Designing a minibinder against a glyoxalase family protein

The target was a glyoxalase/bleomycin resistance/dioxygenase family protein from Actinomycetota. Its site was a set of strands and neighbouring loops, with methionine and phenylalanine side chains bordered by polar and charged ones. The binder was a helical protein of 73 residues. All structures and outcomes described here were computed rather than measured.

Target sequence: MTATEAPTIVTGVDFVSVPTQDIERAVAFYGATLGLRRSMYRPDRNFAEFETGTVTLSVLDPERMGVGSFQRNANHVALQVEDVAAARAELEARGVTFMGDIFDTGVCHMAFFADPDGNALMLHHRYAPRVPEG

Starting binder: NREERRRRIERVLAELRKVSPQAADIVADFVKMREDLGEEPDDEEVYSFAMQILAGEGAEDMAREFEERIRRQ

Modelled complex:
Amino acid sequence: MTATEAPTIVTGVDFVSVPTQDIERAVAFYGATLGLRRSMYRPDRNFAEFETGTVTLSVLDPERMGVGSFQRNANHVALQVEDVAAARAELEARGVTFMGDIFDTGVCHMAFFADPDGNALMLHHRYAPRVPEG
Amino acid sequence: NREERRRRIERVLAELRKVSPQAADIVADFVKMREDLGEEPDDEEVYSFAMQILAGEGAEDMAREFEERIRRQ
Repeated sequence: MTATEAPTIVTGVDFVSVPTQDIERAVAFYGATLGLRRSMYRPDRNFAEFETGTVTLSVLDPERMGVGSFQRNANHVALQVEDVAAARAELEARGVTFMGDIFDTGVCHMAFFADPDGNALMLHHRYAPRVPEG
Repeated sequence: NREERRRRIERVLAELRKVSPQAADIVADFVKMREDLGEEPDDEEVYSFAMQILAGEGAEDMAREFEERIRRQ
């Protein structure tokens, strides 16, 4: 740490919240279906946490926690995978339904789906190298 | 009303298909999945999702064309 070169105030993202109306169903999806490691589970408080390797997904039932009504996440969380086609095929075998075909932007592959509460998700992999700004 | 909303959604999908049939198929499935959940989207949400697909890195030209087409409607 150096006091003469002020660091950025925000140093990272610890978690992203994912709302649910059924904590057991959500835990089965993120844990068993997606295969994420569960780092916390409080079924009596309708709360769980899953690790993606870089960010925690905090799964909670806002109505049962008394913090608000359920509002589905409309903006996609992009889940990093090494191979979108292979990951999609595996998740399809586990019962996940994807929207349309894999989309190729010319830089990345994306495959769109949703969790059981309809929260927006995608599989994402960048295959093109980043071009340095000239 | 619902019929008018459906027409607006169909218009957005038609314009999207002229830009990217692949994106249009994705968004059409999104609408169907939301209908199956009992929470039909409106055309603004459909447009927003389409733009999320096209605004992804590498698709900037398609996003610009789609936005322009929608504005002309």

At the start, the binder's second helix laid Ile26, Asp29, Phe30 and Met33 against target Met99, with Ile26 also reaching Gly100, Phe103 and Phe112. From the third helix, Phe49 and Ile53 met target Phe112, while Gln52 hydrogen bonded to Asn75 and His76. Two loop glutamates formed salt bridges, Glu39 with target Arg72 and Glu57 with target Arg126 and Arg130. Each round was compared with the parent sequence, meaning the best design up to that point.

Round 1 put E45Y into the third helix, and predicted engagement with the target was preserved. Glu45 had made no lasting contact, and the tyrosine only grazed target Ala74. Binder Phe30 picked up target Phe112, Phe113 and Ala120, while Phe49 let go of Met99. The reshuffling brought no net benefit, and the change was not kept.

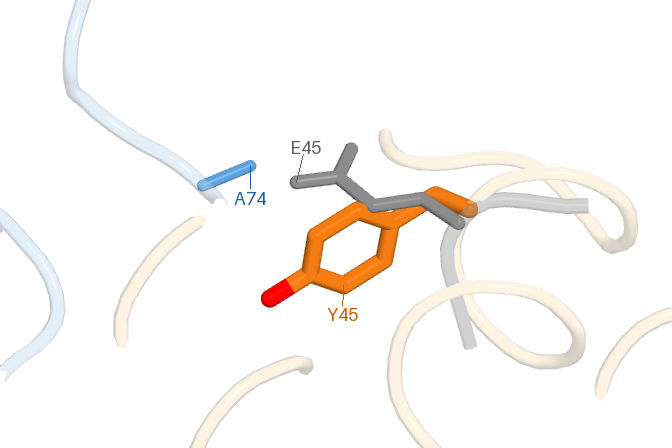
E45Y beside target Ala74, with the old side chain in gray, the new one in orange and target residues in blue. These views use one predicted model apiece and draw its polar contacts as dashes; a bond that most other predictions lack is treated as absent in the text.

With E39D in round 2, the binder was predicted to bind more avidly. This loop residue formed a salt bridge with target Arg72 both before and after. Aspartate is one methylene shorter and may hold that charge pair with less flexibility, though the contacts alone did not explain the gain. Asp39 entered the parent sequence.

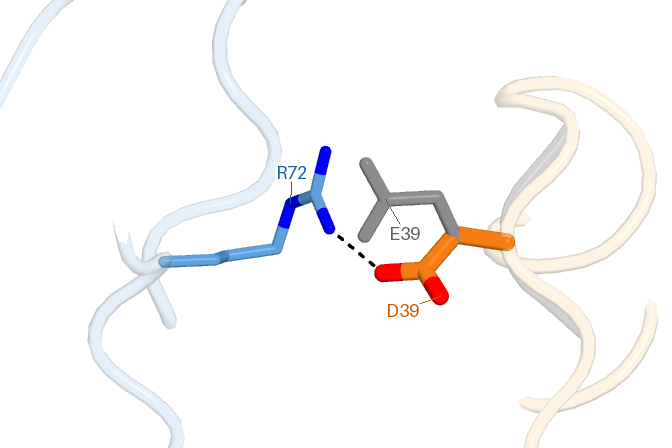
E39D and target Arg72.

In the R8K variant of round 3, the modelled interaction was preserved. Neither side chain at this first-helix position had a regular partner on the target, and the positive charge was conserved. Arg8 stayed.

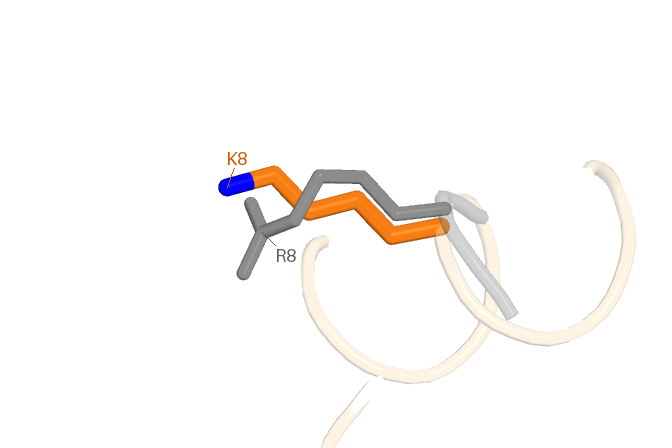
R8K, with no target residue near enough to be drawn.

Introduced into the second helix in round 4, A23E+I26M produced a large loss in predicted binding. The variant could not be placed on the target with confidence, so its contacts were unknown. Ala23 had sat at the edge of target Phe103, and Ile26 in the middle of the hydrophobic patch. A charge beside the ring or a reshaped central side chain could each have hurt, and this round could not separate them. Both were discarded.

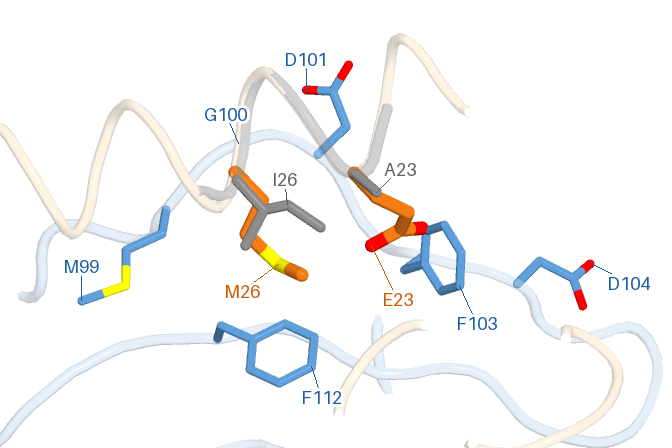
A23E+I26M laid onto the earlier design's pose, near target Met99, Gly100, Phe103 and Phe112.

Following E57R in round 5, the binder was expected to bind much more weakly. In its loop, Glu57 had made a backbone hydrogen bond to target Thr105, leaned on Val107 and paired with Arg126. Arginine kept the Val107 contact but lost the hydrogen bond and set a positive charge beside Arg126. Trading attraction for repulsion was the likely cost, and Glu57 remained.

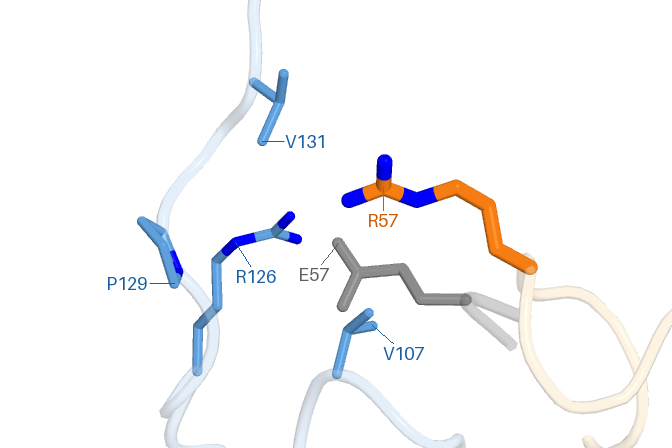
E57R near target Val107 and Arg126, with the old binder laid onto the new pose.

Round 6 brought G56E, which I read as a probable gain in predicted affinity. Gly56, in the same loop, had offered the target no persistent contact. Glutamate reached Met110 on a target strand, presumably using the nonpolar stem of its side chain to cover previously unused surface. Glu56 joined Asp39 in the parent sequence.

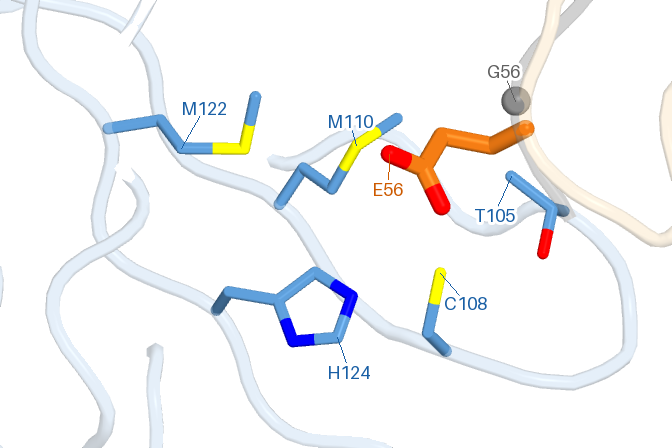
G56E among target Thr105, Cys108, Met110, Met122 and His124.

When the binder took on Q22N in round 7, its predicted engagement was impaired. Gln22, in the second helix, had rested against target Phe103. Asparagine kept that contact and added a hydrogen bond to the backbone of target Ile102, while binder Phe30 gained contact with Met99. These additions did not explain the loss, though the shorter amide may have fitted the ring less comfortably. Gln22 was retained.

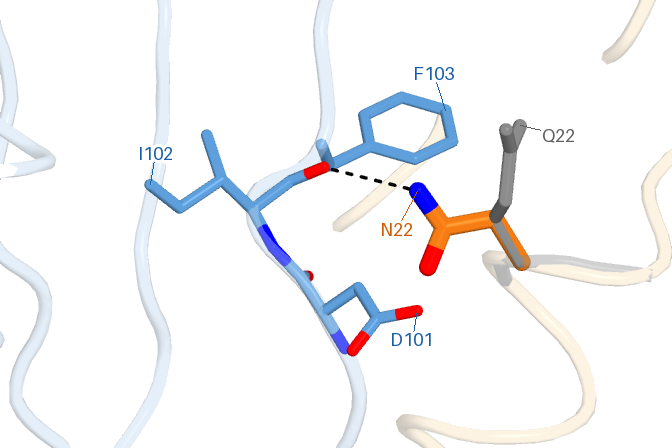
Q22N beside target Asp101, Ile102 and Phe103.

With D39K in round 8, modelled binding was far less avid. The salt bridge to target Arg72 disappeared, and lysine found no replacement partner. Binder Ile26 also lost Gly100 and Phe49 lost Phe112, suggesting that the charge pair helped seat the hydrophobic face as well. Asp39 stayed.

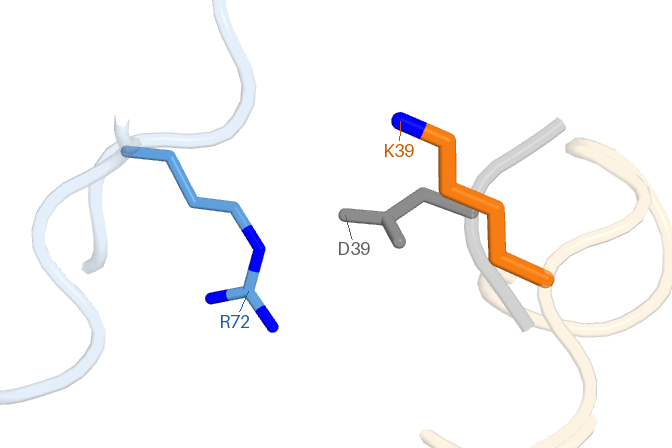
D39K and target Arg72.

In the D29T+R34V variant of round 9, the computed interaction was greatly weakened. Both positions lay in the second helix. Thr29 still touched target Met99 but lacked the aspartate's hydrogen bond to the Gly100 backbone. Val34 lay against target Arg72, removing a close approach of two positive charges, and binder Glu45 gained a salt bridge to that arginine. The lost hydrogen bond may have mattered, as may placing two beta-branched residues in a helix. Neither change was kept.

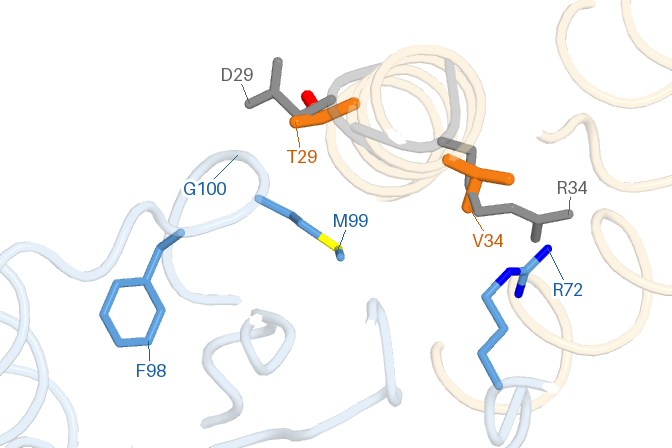
D29T+R34V with target Arg72, Phe98, Met99 and Gly100.

Made in the same helix in round 10, I26G+D29E produced a steep loss in predicted binding, and no reliable binding arrangement emerged. Glycine removed the side chain that had spanned target Met99, Gly100, Phe103 and Phe112, and it also tends to destabilize helices. Glutamate lengthened the residue that had bonded to the Gly100 backbone. I suspected the glycine more, but the two were not separated, and both were dropped.

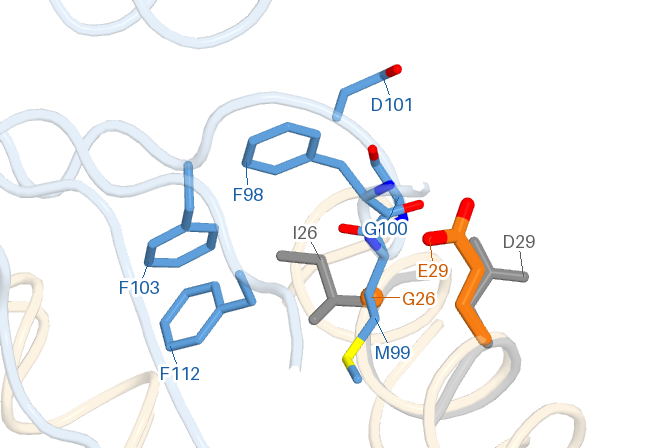
I26G+D29E laid onto the earlier design's pose, near target Met99, Gly100, Phe103 and Phe112.

Following L54I+E57D in round 11, the binder was predicted to bind more weakly. Position 54, in the third helix, only skimmed target Phe103 as either leucine or isoleucine. Asp57 kept the salt bridge to Arg126 but lost the Thr105 hydrogen bond and the Val107 contact. The loop appeared less well seated, although either change could have been responsible. The parent sequence stood.

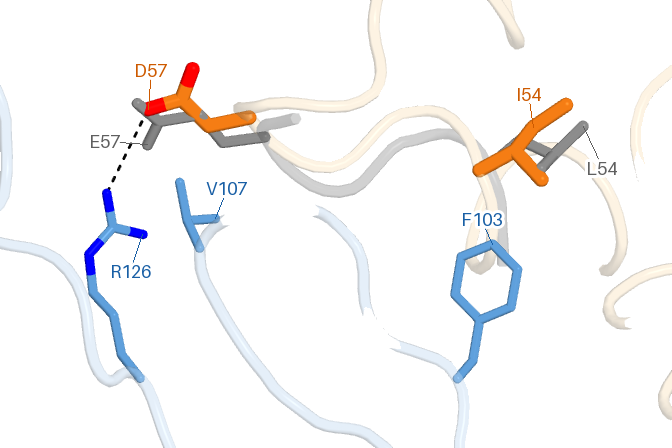
L54I+E57D with target Phe103, Val107 and Arg126.

My read on E40P+L54F, in round 12, was a probable gain in modelled affinity. Where leucine had merely brushed target Phe103, Phe54 settled against it, and binder Met33 gained contact with target Gly118. Position 40 engaged the target as neither glutamate nor proline, but proline may have stiffened the loop carrying Asp39. The aromatic pairing was the more visible explanation, though neither change was tested alone. Both were carried forward.

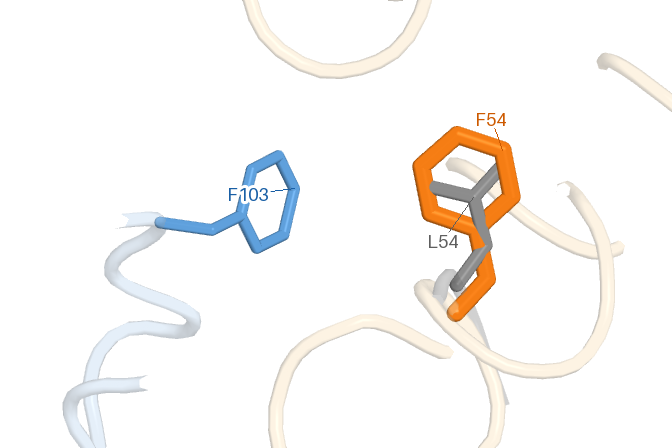
L54F and target Phe103.

Once the binder took on I26M alone in round 13, its predicted engagement was severely impaired. Methionine still reached target Met99, Phe103 and Phe112 but lost Gly100, and binder Met33 lost Gly118. Hydrophobicity was evidently not enough, and the compact, branched isoleucine probably fitted where a flexible chain did not. This change could therefore have accounted for much of the loss in round 4. Ile26 was retained.

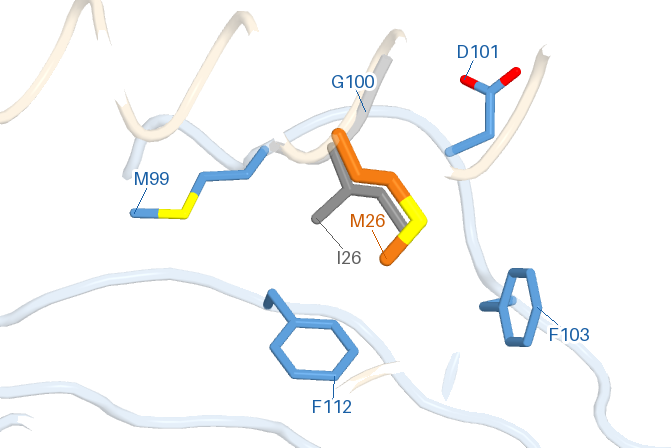
I26M among target Met99, Gly100, Phe103 and Phe112.

With Q52E+E57D in round 14, the binder was expected to bind much as before. Gln52 had hydrogen bonded to the backbone of target Ala74 and His76 and to the Asn75 and His76 side chains. Glu52 held on to His76 alone. Asp57 this time kept the Thr105, Val107 and Arg126 contacts, so the losses in round 11 were not an inevitable result of shortening that acid. The pair was not adopted.

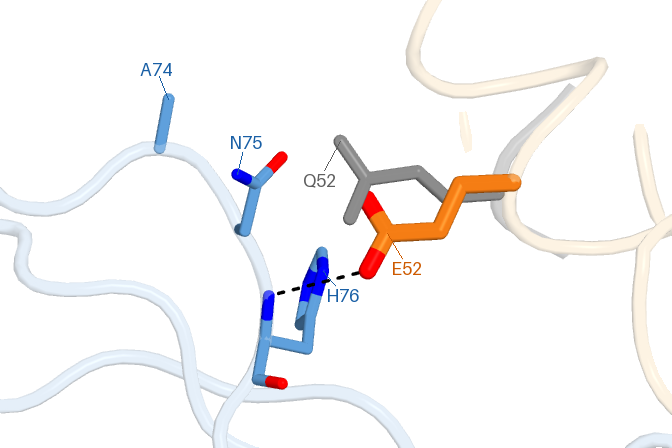
Q52E beside target Ala74, Asn75 and His76.

In the M62L variant of round 15, the predicted interaction was essentially unchanged. Met62, in the fourth helix, had lain against target Phe103, which leucine only just reached. Binder Asp39 also lost some close contact with Arg72. Position 62 seemed to be a forgiving edge of the patch, and methionine stayed.

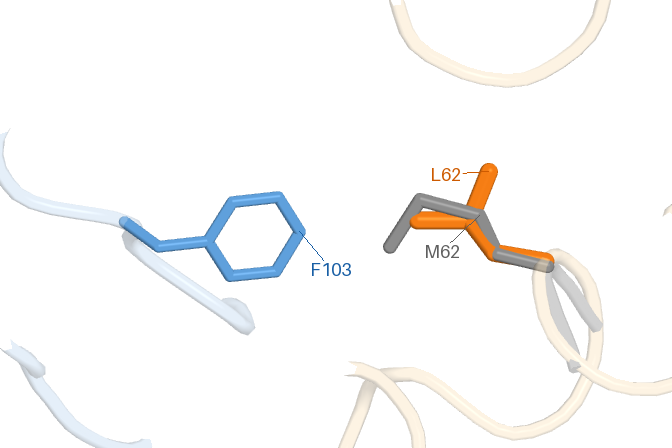
M62L and target Phe103.

Introduced into the parent sequence in round 16, D25Q produced no net change in computed binding. Both side chains at this second-helix position made only glancing contact with target Gly100, so the charge apparently mattered little. Asp25 remained.

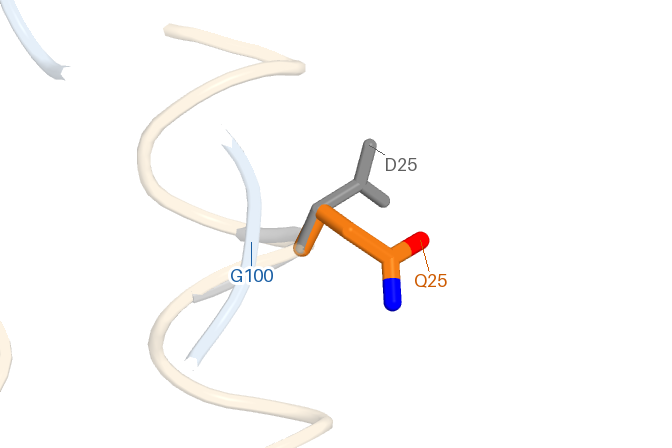
D25Q and target Gly100.

Following F30H+E56Y in round 17, modelled binding was much weaker. His30 largely withdrew from target Met99, which the phenylalanine had covered. In the parent sequence, Glu56 touched target Cys108 and Met110 and hydrogen bonded to His124. Tyrosine instead bonded to His76 and spread over Met110, Phe112 and Met122. Meanwhile binder Gln52 lost hydrogen bonds to Ala74 and His76, and Ile26 lost Gly100, although Glu57 gained His124 and Arg130. A more polar ring beside Met99, or a bulky one displacing Gln52, could explain the result. Neither was kept.

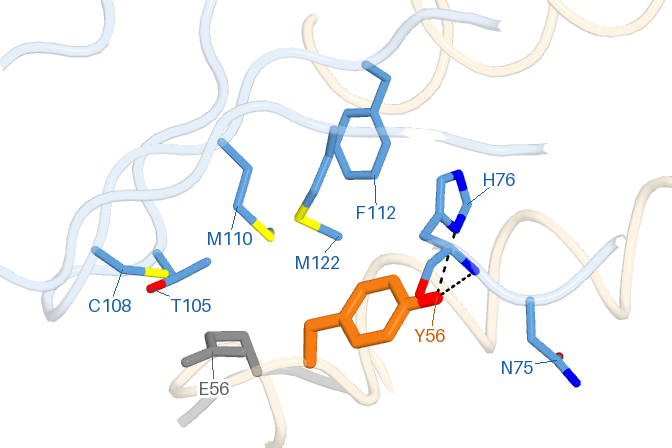
E56Y near target Asn75, His76, Met110, Phe112 and Met122.

For E57S in round 18, my read was a probable loss in predicted affinity. Serine touched target Phe103 and Thr105 but gave up the Arg126 salt bridge, the backbone hydrogen bond and Val107. Binder Glu56 gained His76 and Met122, while Ile26 lost Gly100 and Ile53 lost Phe103. The setback was smaller than with arginine, consistent with removing an attraction without adding a repulsion. Glu57 stayed.

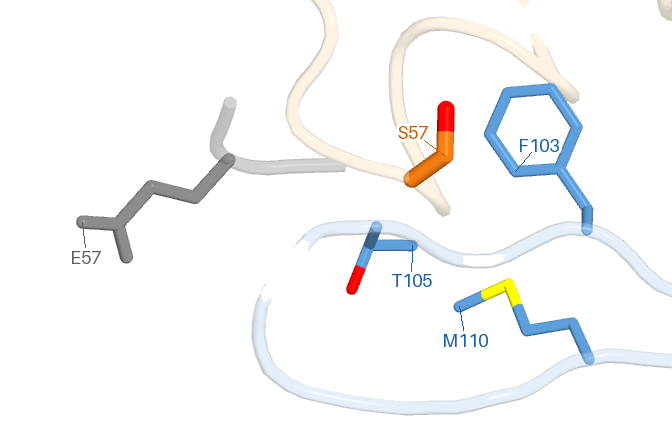
E57S near target Phe103, Thr105 and Met110, with the old binder laid onto the new pose.

When the binder took on R34D in round 19, its expected engagement was badly impaired. Arg34 had sat near the similarly charged target Arg72, and aspartate turned that into a salt bridge. Yet binder Asp39 lost its close packing with Arg72, Met33 lost Gly118, and Gln52 lost its bond to the Ala74 backbone. Since the variant carrying Val34 also fared poorly, arginine may have supported the binder's own helix or adjoining loop, though the contacts did not establish this. The change was rejected.

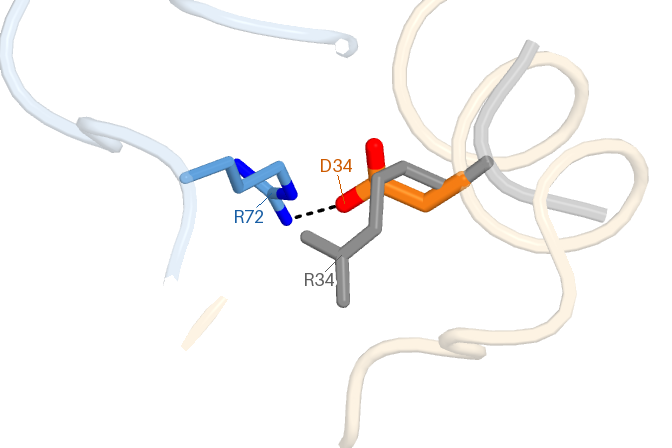
R34D and target Arg72.

The best design overall was that of round 12, carrying E39D+E40P+L54F+G56E. Its predicted binding was far better than that of the starting design, and its interface was modelled with confidence.

Final binder: NREERRRRIERVLAELRKVSPQAADIVADFVKMREDLGDPPDDEEVYSFAMQIFAEEGAEDMAREFEERIRRQ

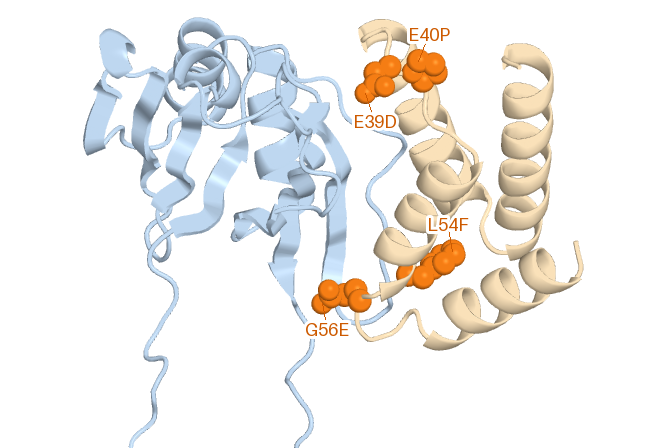
The final complex, with the target in pale blue, the binder in pale orange and the side chains that differ from the start as orange spheres.

The predictions favored a closely fitted hydrophobic face over target Met99, Phe103 and Phe112. On the binder, this meant isoleucine at position 26, supported by Phe30, Met33, Phe49 and Ile53, with glutamine at 22 and Phe54, adopted together with Pro40, against Phe103. Around that face they favored acids: aspartate at 39 for target Arg72, glutamate at 56 for Met110 and His124, and glutamate, or in one setting aspartate, at 57 for Arg126. Binder Asp29 and Gln52 supplied hydrogen bonds to the target backbone, while positions 8, 25, 45 and 62 tolerated the changes tried.

The predictions argued against positive charge at binder positions 39 and 57, against replacing Ile26 even with another hydrophobic residue, and against removing Arg34 merely because its charge looked misplaced. New contacts tended to be favored when they left the existing interface in place.